Biochemist: The target is a DUF306 domain-containing protein from Rhodobacterales: MLRAIALVPLLALLQCDKDETVAAYGAGGKIWRLQEIDRQPFQASATLSFSEEGRIAGEGPCNSYSGVQAAPYPWFEVKNLSATHMACPDLEAEGSYFAALMAMTQSEVSGDVLILRNEDGHEMVFTAAE

The starting nanobody, numbered sequentially along its chain, is: QVQLQESGGGLVQAGGSLRLSCKASGIFSNLNLMTWYRQAPGKERELVALIVGETITRTVDSVKGRFTISRDNVQNTVYLEMNNLKPEDTAVYYCNARFASRSEDYWGQGTQVTVSS

Modelled complex:
């Protein structure tokens, strides 16, 4: 009697503790460089990384930034995006980068390629930094 | 298609204030980058301020601390609050809306701001 009870709590714990974000599916531990938005080369520099469960950071064209991405893979949603406030010649590109990033709702990662997409057919293509 | 209409320009004394409005109509809901530009006579059009979503704002150094951009998504309107106006702020002010694709954007007709000494 009661021998099976000790195993059930352990199995439930193992099933509930996984990181389900894109970081756990291949995006974590890499610096992602933006190559294209909507099949057009991005004319400035932007990076994205997934540092801890549910956190993102990077370097925009002018400013470093951070935020929250806790949606489970293959979903994607950036919240609480904040950035430093330096002006530079690439401020328009930075606005475009943040606008695109905040609009993405789906992710796909395969090896050194990360693609973000939304329901309106917009996409961002990143590659892992070498 | 998106149509943009600026309003709120006019003649004001140096040190005064104006609030520009840019009302968007005919909306496709994915336009989340709104930008104010200005063009003085004989000069190229220049960036003034931008807003991404509801809260991420940027301004150029020449107006930092004097101009504030904001938006009201219920009214589909973007504002440029201009304080401590100077004669060098005299220009036609344009509102621009776009998504990040960079190949499609929408412009208003502009509103004149004239700052007299």
């Amino acid at each position: 009697m009661l021998r099976a009870i000790a195993l059930v709590p352990l199995l439930a714990l193992l099933q509930c503790d996984k990181d389900e974000t894109v970081a756990a599916y291949g995006a974590g531990g890499k610096i992602w460089r933006l190559q294209e938005i909507d099949r057009q080369p991005f004319q400035a520099s932007a990076t994205l990384s997934f540092s801890e469960e549910g956190r993102i950071a990077g370097e925009g064209p002018c400013n470093s930034y951070s935020g929250v991405q806790a949606a489970p893979y293959p979903w994607f949603e950036v919240k609480n995006l904040s950035a430093t406030h330096m002006a530079c010649p690439d401020l328009e590109a930075e606005g475009s980068y943040f606008a695109a990033l905040m609009a993405m709702t789906q992710s796909e990662v395969s090896g050194d390629v990360l693609i973000l997409r939304n329901e309106d057919g917009h996409e961002m293509v990143f590659t892992a930094a070498e | 298609q998106v149509q943009l209409q600026e309003s709120g320009g006019g003649l004001v004394q140096a040190g005064g204030s104006l609030r520009l409005s840019c009302k968007a109509s005919g909306i496709f809901s994915n336009l989340n980058l709104m930008t104010w530009y200005r063009q003085a006579p004989g000069k190229e059009r220049e960036l003034v301020a931008l807003i991404v979503g509801e809260t991420i704002t940027r301004t150029v150094d020449s107006v930092k601390g004097r101009f504030t951009i904001s938006r009201d998504n219920v009214q589909n309107t973007v504002y440029l609050e201009m304080n401590n106006l100077k004669p060098e702020d005299t220009a036609v002010y344009y509102c621009n809306a776009r998504f990040a694709s960079r190949s499609e954007d929408y412009w208003g007709q502009g509103t004149q701001v004239t700052v007299s000494s």

Structural biologist: All structures here are models, and the effects on binding are predicted from their interfaces rather than measured.

Biochemist: What does Arg102Met do in the binder's CDR3?

Structural biologist: It is predicted to be harmless, with no gain, so the starting design remains the incumbent. Arginine only grazes target Glu92, whereas methionine rests against target Ser96. Meanwhile, binder Leu47 loses contact with target Leu91.

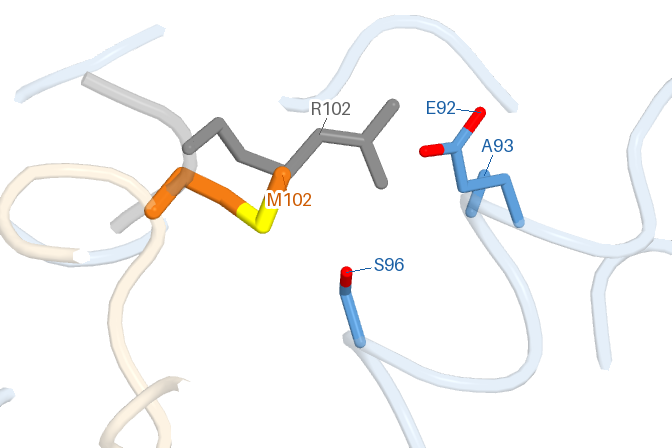
Arg102Met, with the old side chain gray, the new one orange, and target Glu92, Ala93 and Ser96 blue. The close-ups each come from a single predicted structure, whose polar contacts are dashed; the text follows the consensus of the predictions, so the two can differ.

Biochemist: And Ile56Leu, in CDR2?

Structural biologist: This variant is predicted to boost binding and becomes the incumbent. Both side chains touch target Leu81, but leucine trades target Met102 for Phe98. Moving the branch farther from the backbone may suit this hydrophobic patch, even though binder Arg58 loses its hydrogen bond to target His85.

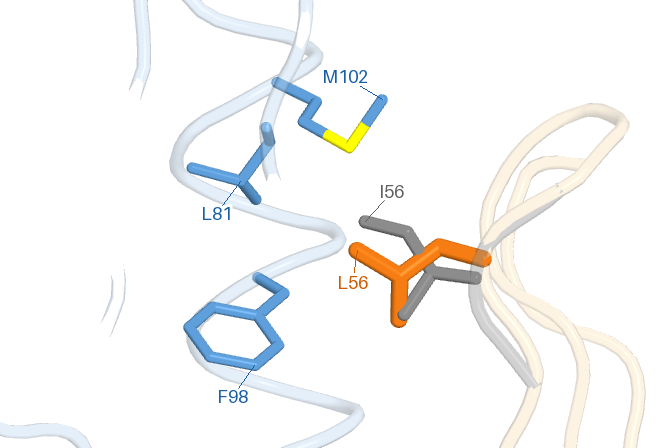
Ile56Leu with target Leu81, Phe98 and Met102.

Biochemist: What about Arg98Lys in CDR3?

Structural biologist: Predicted binding is about the same, so Arg98 stays. Either positive side chain forms a salt bridge with target Glu92. A hydrogen bond also appears between binder Ser101 and target His122, without evident benefit.

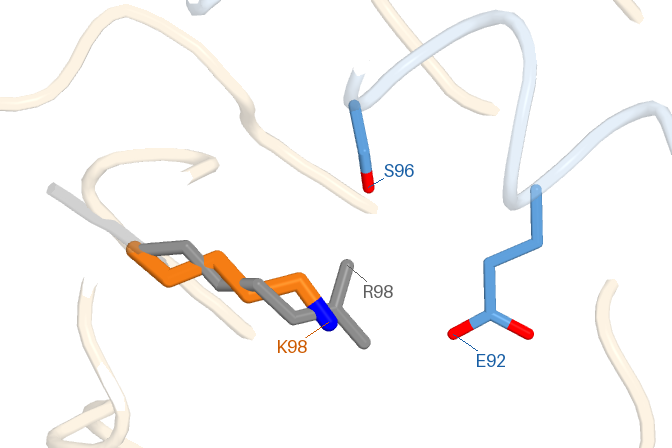
Arg98Lys with target Glu92 and Ser96.

Biochemist: How does Asn30Arg fare in CDR1?

Structural biologist: It is predicted to be helpful and is carried forward. Asparagine hydrogen-bonds to target Asp120, while arginine has no consistent partner in this variant, so the contacts don't explain the gain. Longer-range attraction to the negative aspartate is one possibility.

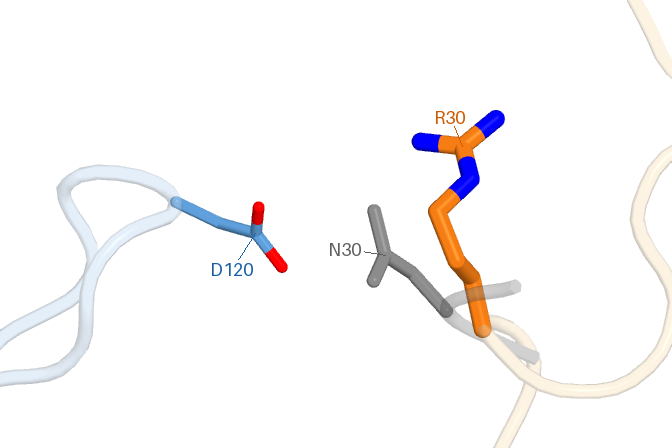
Asn30Arg with target Asp120.

Biochemist: And Leu33Thr, in the same loop?

Structural biologist: That is predicted to be very harmful, and the incumbent keeps Leu33. Leucine lies against target Gly95, where the absence of a side chain exposes the helix surface. Threonine may be too short and polar to cover it, but the variant cannot be placed reliably on the target, so its contacts are unknown.

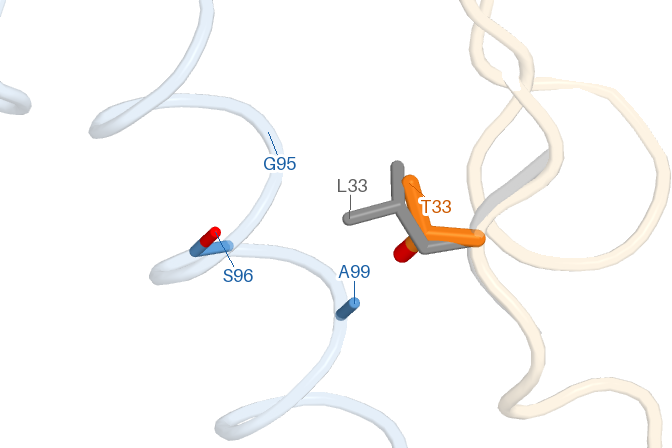
Leu33Thr laid onto the incumbent's pose, with target Gly95, Ser96 and Ala99.

Biochemist: What happens with Val52Leu in CDR2?

Structural biologist: It is predicted to diminish binding sharply and is dropped. Valine sits against Gly95, Phe98 and Ala99 on that same target helix. No dependable binding arrangement emerges with leucine, so I can only infer that the space is too tight for a longer side chain.

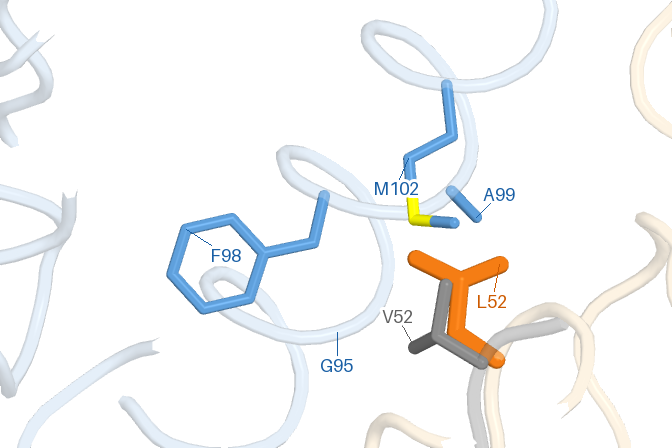
Val52Leu superimposed on the incumbent's pose, with target Gly95, Phe98, Ala99 and Met102.

Biochemist: What about Phe99Leu in CDR3?

Structural biologist: The substitution is predicted to be harmful, so Phe99 stays. Its ring meets target Ala103 and His122, whereas leucine finds no lasting contact. The binder's Ala100 also loses touch with the target's Ala100. The broad aromatic ring probably spans a gap that leucine cannot.

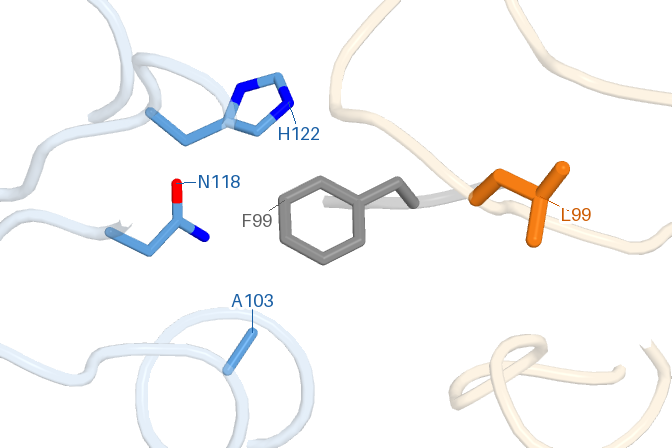
Phe99Leu with target Ala103, Asn118 and His122.

Biochemist: How does Leu33Tyr compare with the incumbent?

Structural biologist: It is predicted to diminish binding and is not kept. Tyrosine preserves leucine's contact with target Gly95, reaches Ser96 and Ala99, and hydrogen-bonds to the backbone of Glu92. These added contacts don't account for the loss, though fitting a bulky ring against the helix may carry a cost.

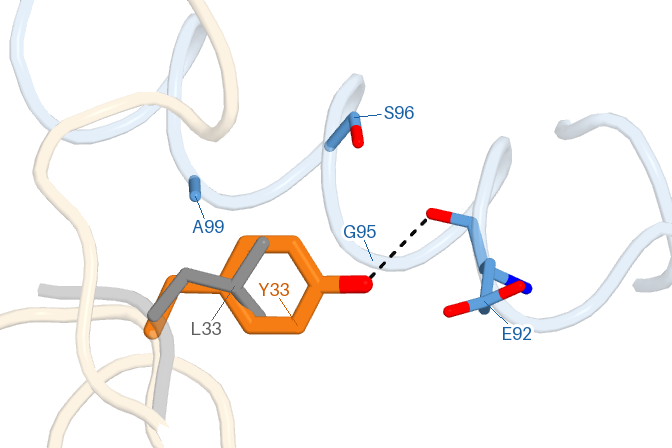
Leu33Tyr with target Glu92, Gly95, Ser96 and Ala99.

Biochemist: And Arg58Gln in CDR2?

Structural biologist: This is predicted to boost binding greatly, giving a new incumbent. Like arginine, glutamine hydrogen-bonds to the backbone of target Thr84 and touches Leu91. It gives up the salt bridge with target Glu94 and restores a hydrogen bond to His85. A shorter, neutral amide, able both to donate and to accept hydrogen bonds, seems to fit beside this target loop well enough to outweigh the lost charge pair.

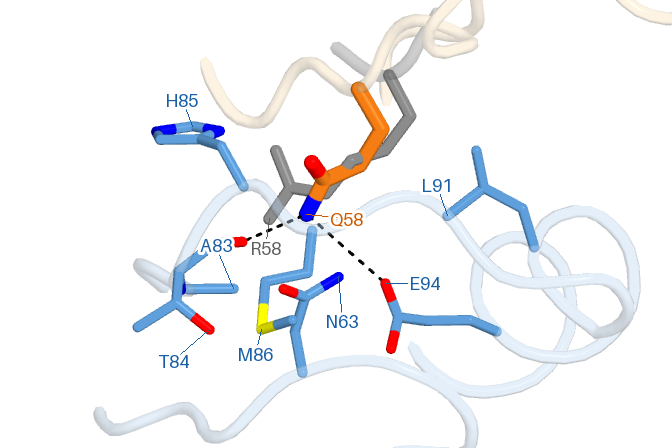
Arg58Gln with target residues including Thr84, His85, Leu91 and Glu94.

Biochemist: What does Ser101Gly do in CDR3?

Structural biologist: It is predicted to be harmless but no improvement, and serine stays. Serine only brushes target Asp38 and His122, and glycine is just as marginal near target Ile37 and Ala100. Little appears to depend on this side chain in the incumbent.

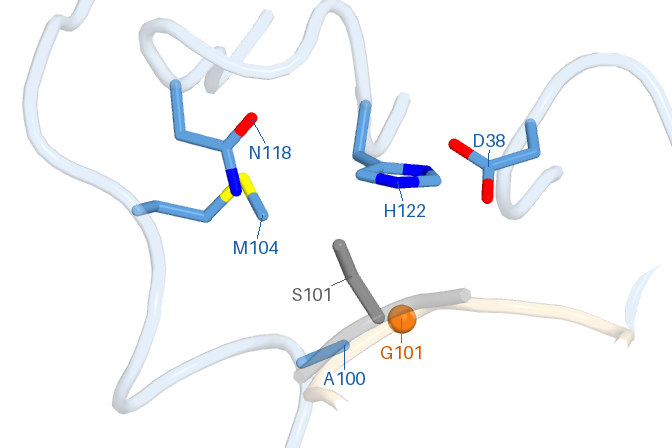
Ser101Gly with target residues including Asp38, Ala100 and His122.

Biochemist: And Leu33Asp in CDR1?

Structural biologist: Aspartate is predicted to be very harmful, so leucine remains. The contact shifts from target Gly95 to Ala99, and binder Leu47 parts from target Leu91. Burying a charge against this helix is probably costly. Taken with threonine and tyrosine, this suggests that the position needs both leucine's shape and its nonpolar character.

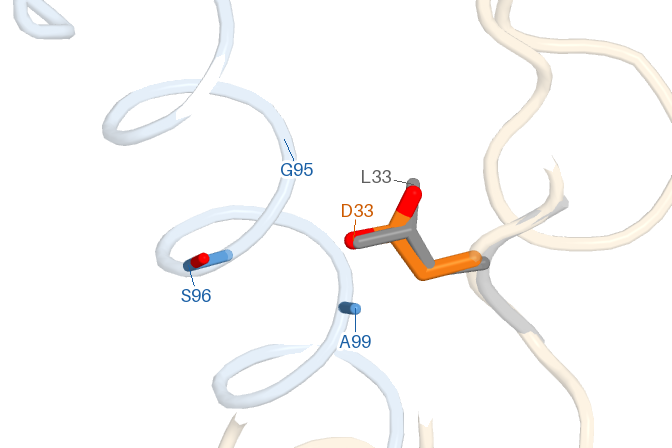
Leu33Asp with target Gly95, Ser96 and Ala99.

Biochemist: What about Ala100Gly in the binder's CDR3?

Structural biologist: The predicted effect is neutral, and the incumbent stands. Alanine makes only glancing contact with target Ala99, as glycine does with target Ala99 and Ala100, so the methyl group seems dispensable. Binder Ser101 gains a hydrogen bond to target His122 here too.

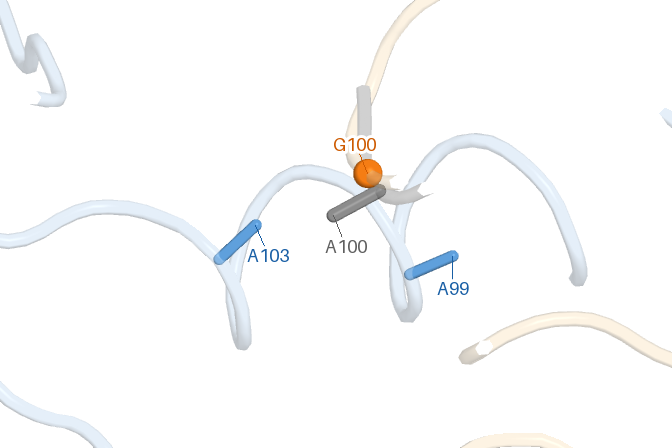
Binder Ala100Gly with target Ala99 and Ala103.

Biochemist: How does Arg102Gln fare?

Structural biologist: It is predicted to leave binding about level and is not adopted. The incumbent's arginine has no stable target partner. Glutamine reaches target Ile37, and binder Phe99 picks up target Asp120, but these contacts bring no clear advantage.

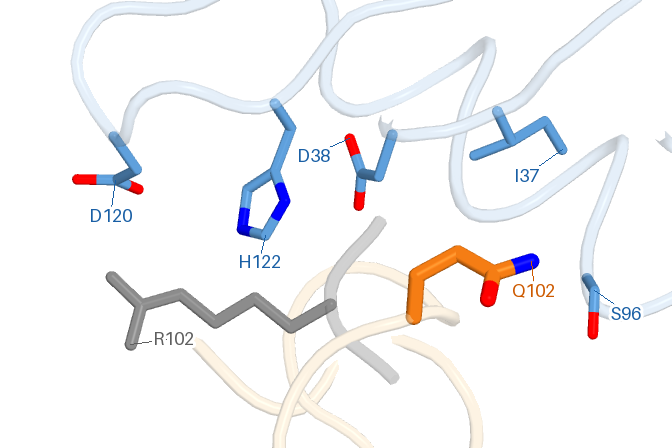
Arg102Gln with target Ile37, Asp38, Ser96, Asp120 and His122.

Biochemist: And Arg102Ser?

Structural biologist: Serine is predicted to be helpful, and this variant becomes the incumbent. Where arginine was unengaged, serine skims target His122, and binder Ser101 gains a hydrogen bond to that histidine. The same bond appears in variants that show no gain, so it is an incomplete explanation. So is removing the charge, which methionine and glutamine also do. Serine's small size may let the loop settle more comfortably.

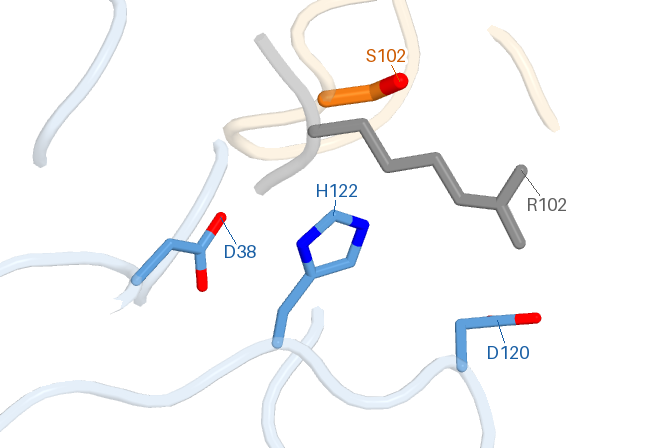
Arg102Ser with target Asp38, Asp120 and His122.

Biochemist: What happens with Asn32Phe in CDR1?

Structural biologist: It is predicted to diminish binding severely, so Asn32 is retained. Asparagine nestles against target Ala99 and hydrogen-bonds to its backbone. Phenylalanine's ring cannot make that bond and holds no steady contact. Binder Leu50 gains target Leu91, but the incumbent's contact between binder Leu33 and target Ala99 disappears, as does the hydrogen bond that binder Gln58 now makes to target Glu94. The disturbance therefore seems to spread across the interface.

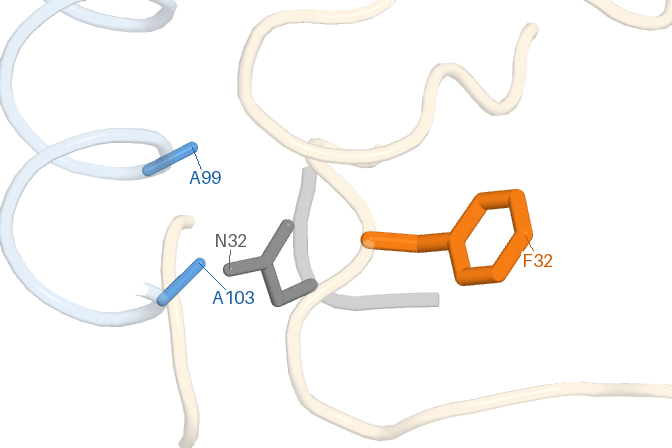
Asn32Phe with target Ala99 and Ala103.

Biochemist: Which design comes out best overall?

Structural biologist: The one carrying Asn30Arg+Ile56Leu+Arg58Gln+Arg102Ser, which is predicted to bind far better than the start and has a confidently modelled interface. Its sequence is: QVQLQESGGGLVQAGGSLRLSCKASGIFSRLNLMTWYRQAPGKERELVALIVGETLTQTVDSVKGRFTISRDNVQNTVYLEMNNLKPEDTAVYYCNARFASSSEDYWGQGTQVTVSS

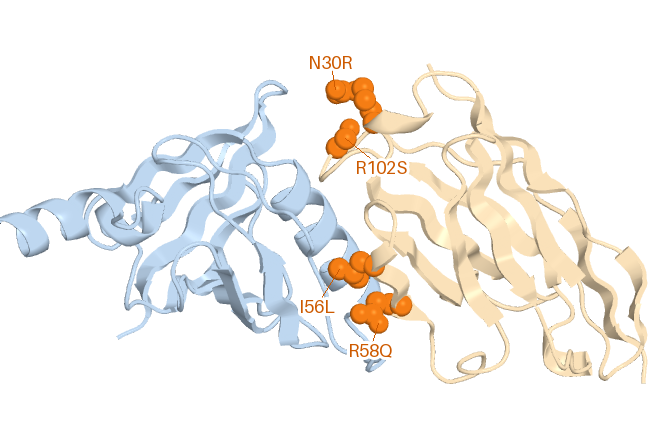
The final complex, with the target pale blue, the binder pale orange and the side chains that differ from the start as orange spheres.

Biochemist: So what does this target want from a binder?

Structural biologist: The predictions favor closely fitted nonpolar side chains over the target helix around Gly95, Phe98 and Ala99. On the binder, that means leucine at 33, valine at 52 and leucine at 56, with phenylalanine at 99 reaching target Ala103, Asp120 and His122. Binder Tyr37, Leu47 and Leu50 also line the helix, though no substitution tests them.

Among polar residues, they favor amides that reach the target's backbone: Asn32 to Ala99, and Gln58 to Thr84, with further bonds to His85 and Glu94. At the binder's edge they prefer a small serine at 102 and arginine at 30, which forms a salt bridge with target Asp120 in the final model. Lysine at 98 and glycine at 100 or 101 are tolerated.

They argue against lengthening Val52, swapping Phe99's ring for leucine, putting a bulky hydrophobe at 32, or making position 33 polar, charged or aromatic. On this surface, fit appears to matter more than extra contacts.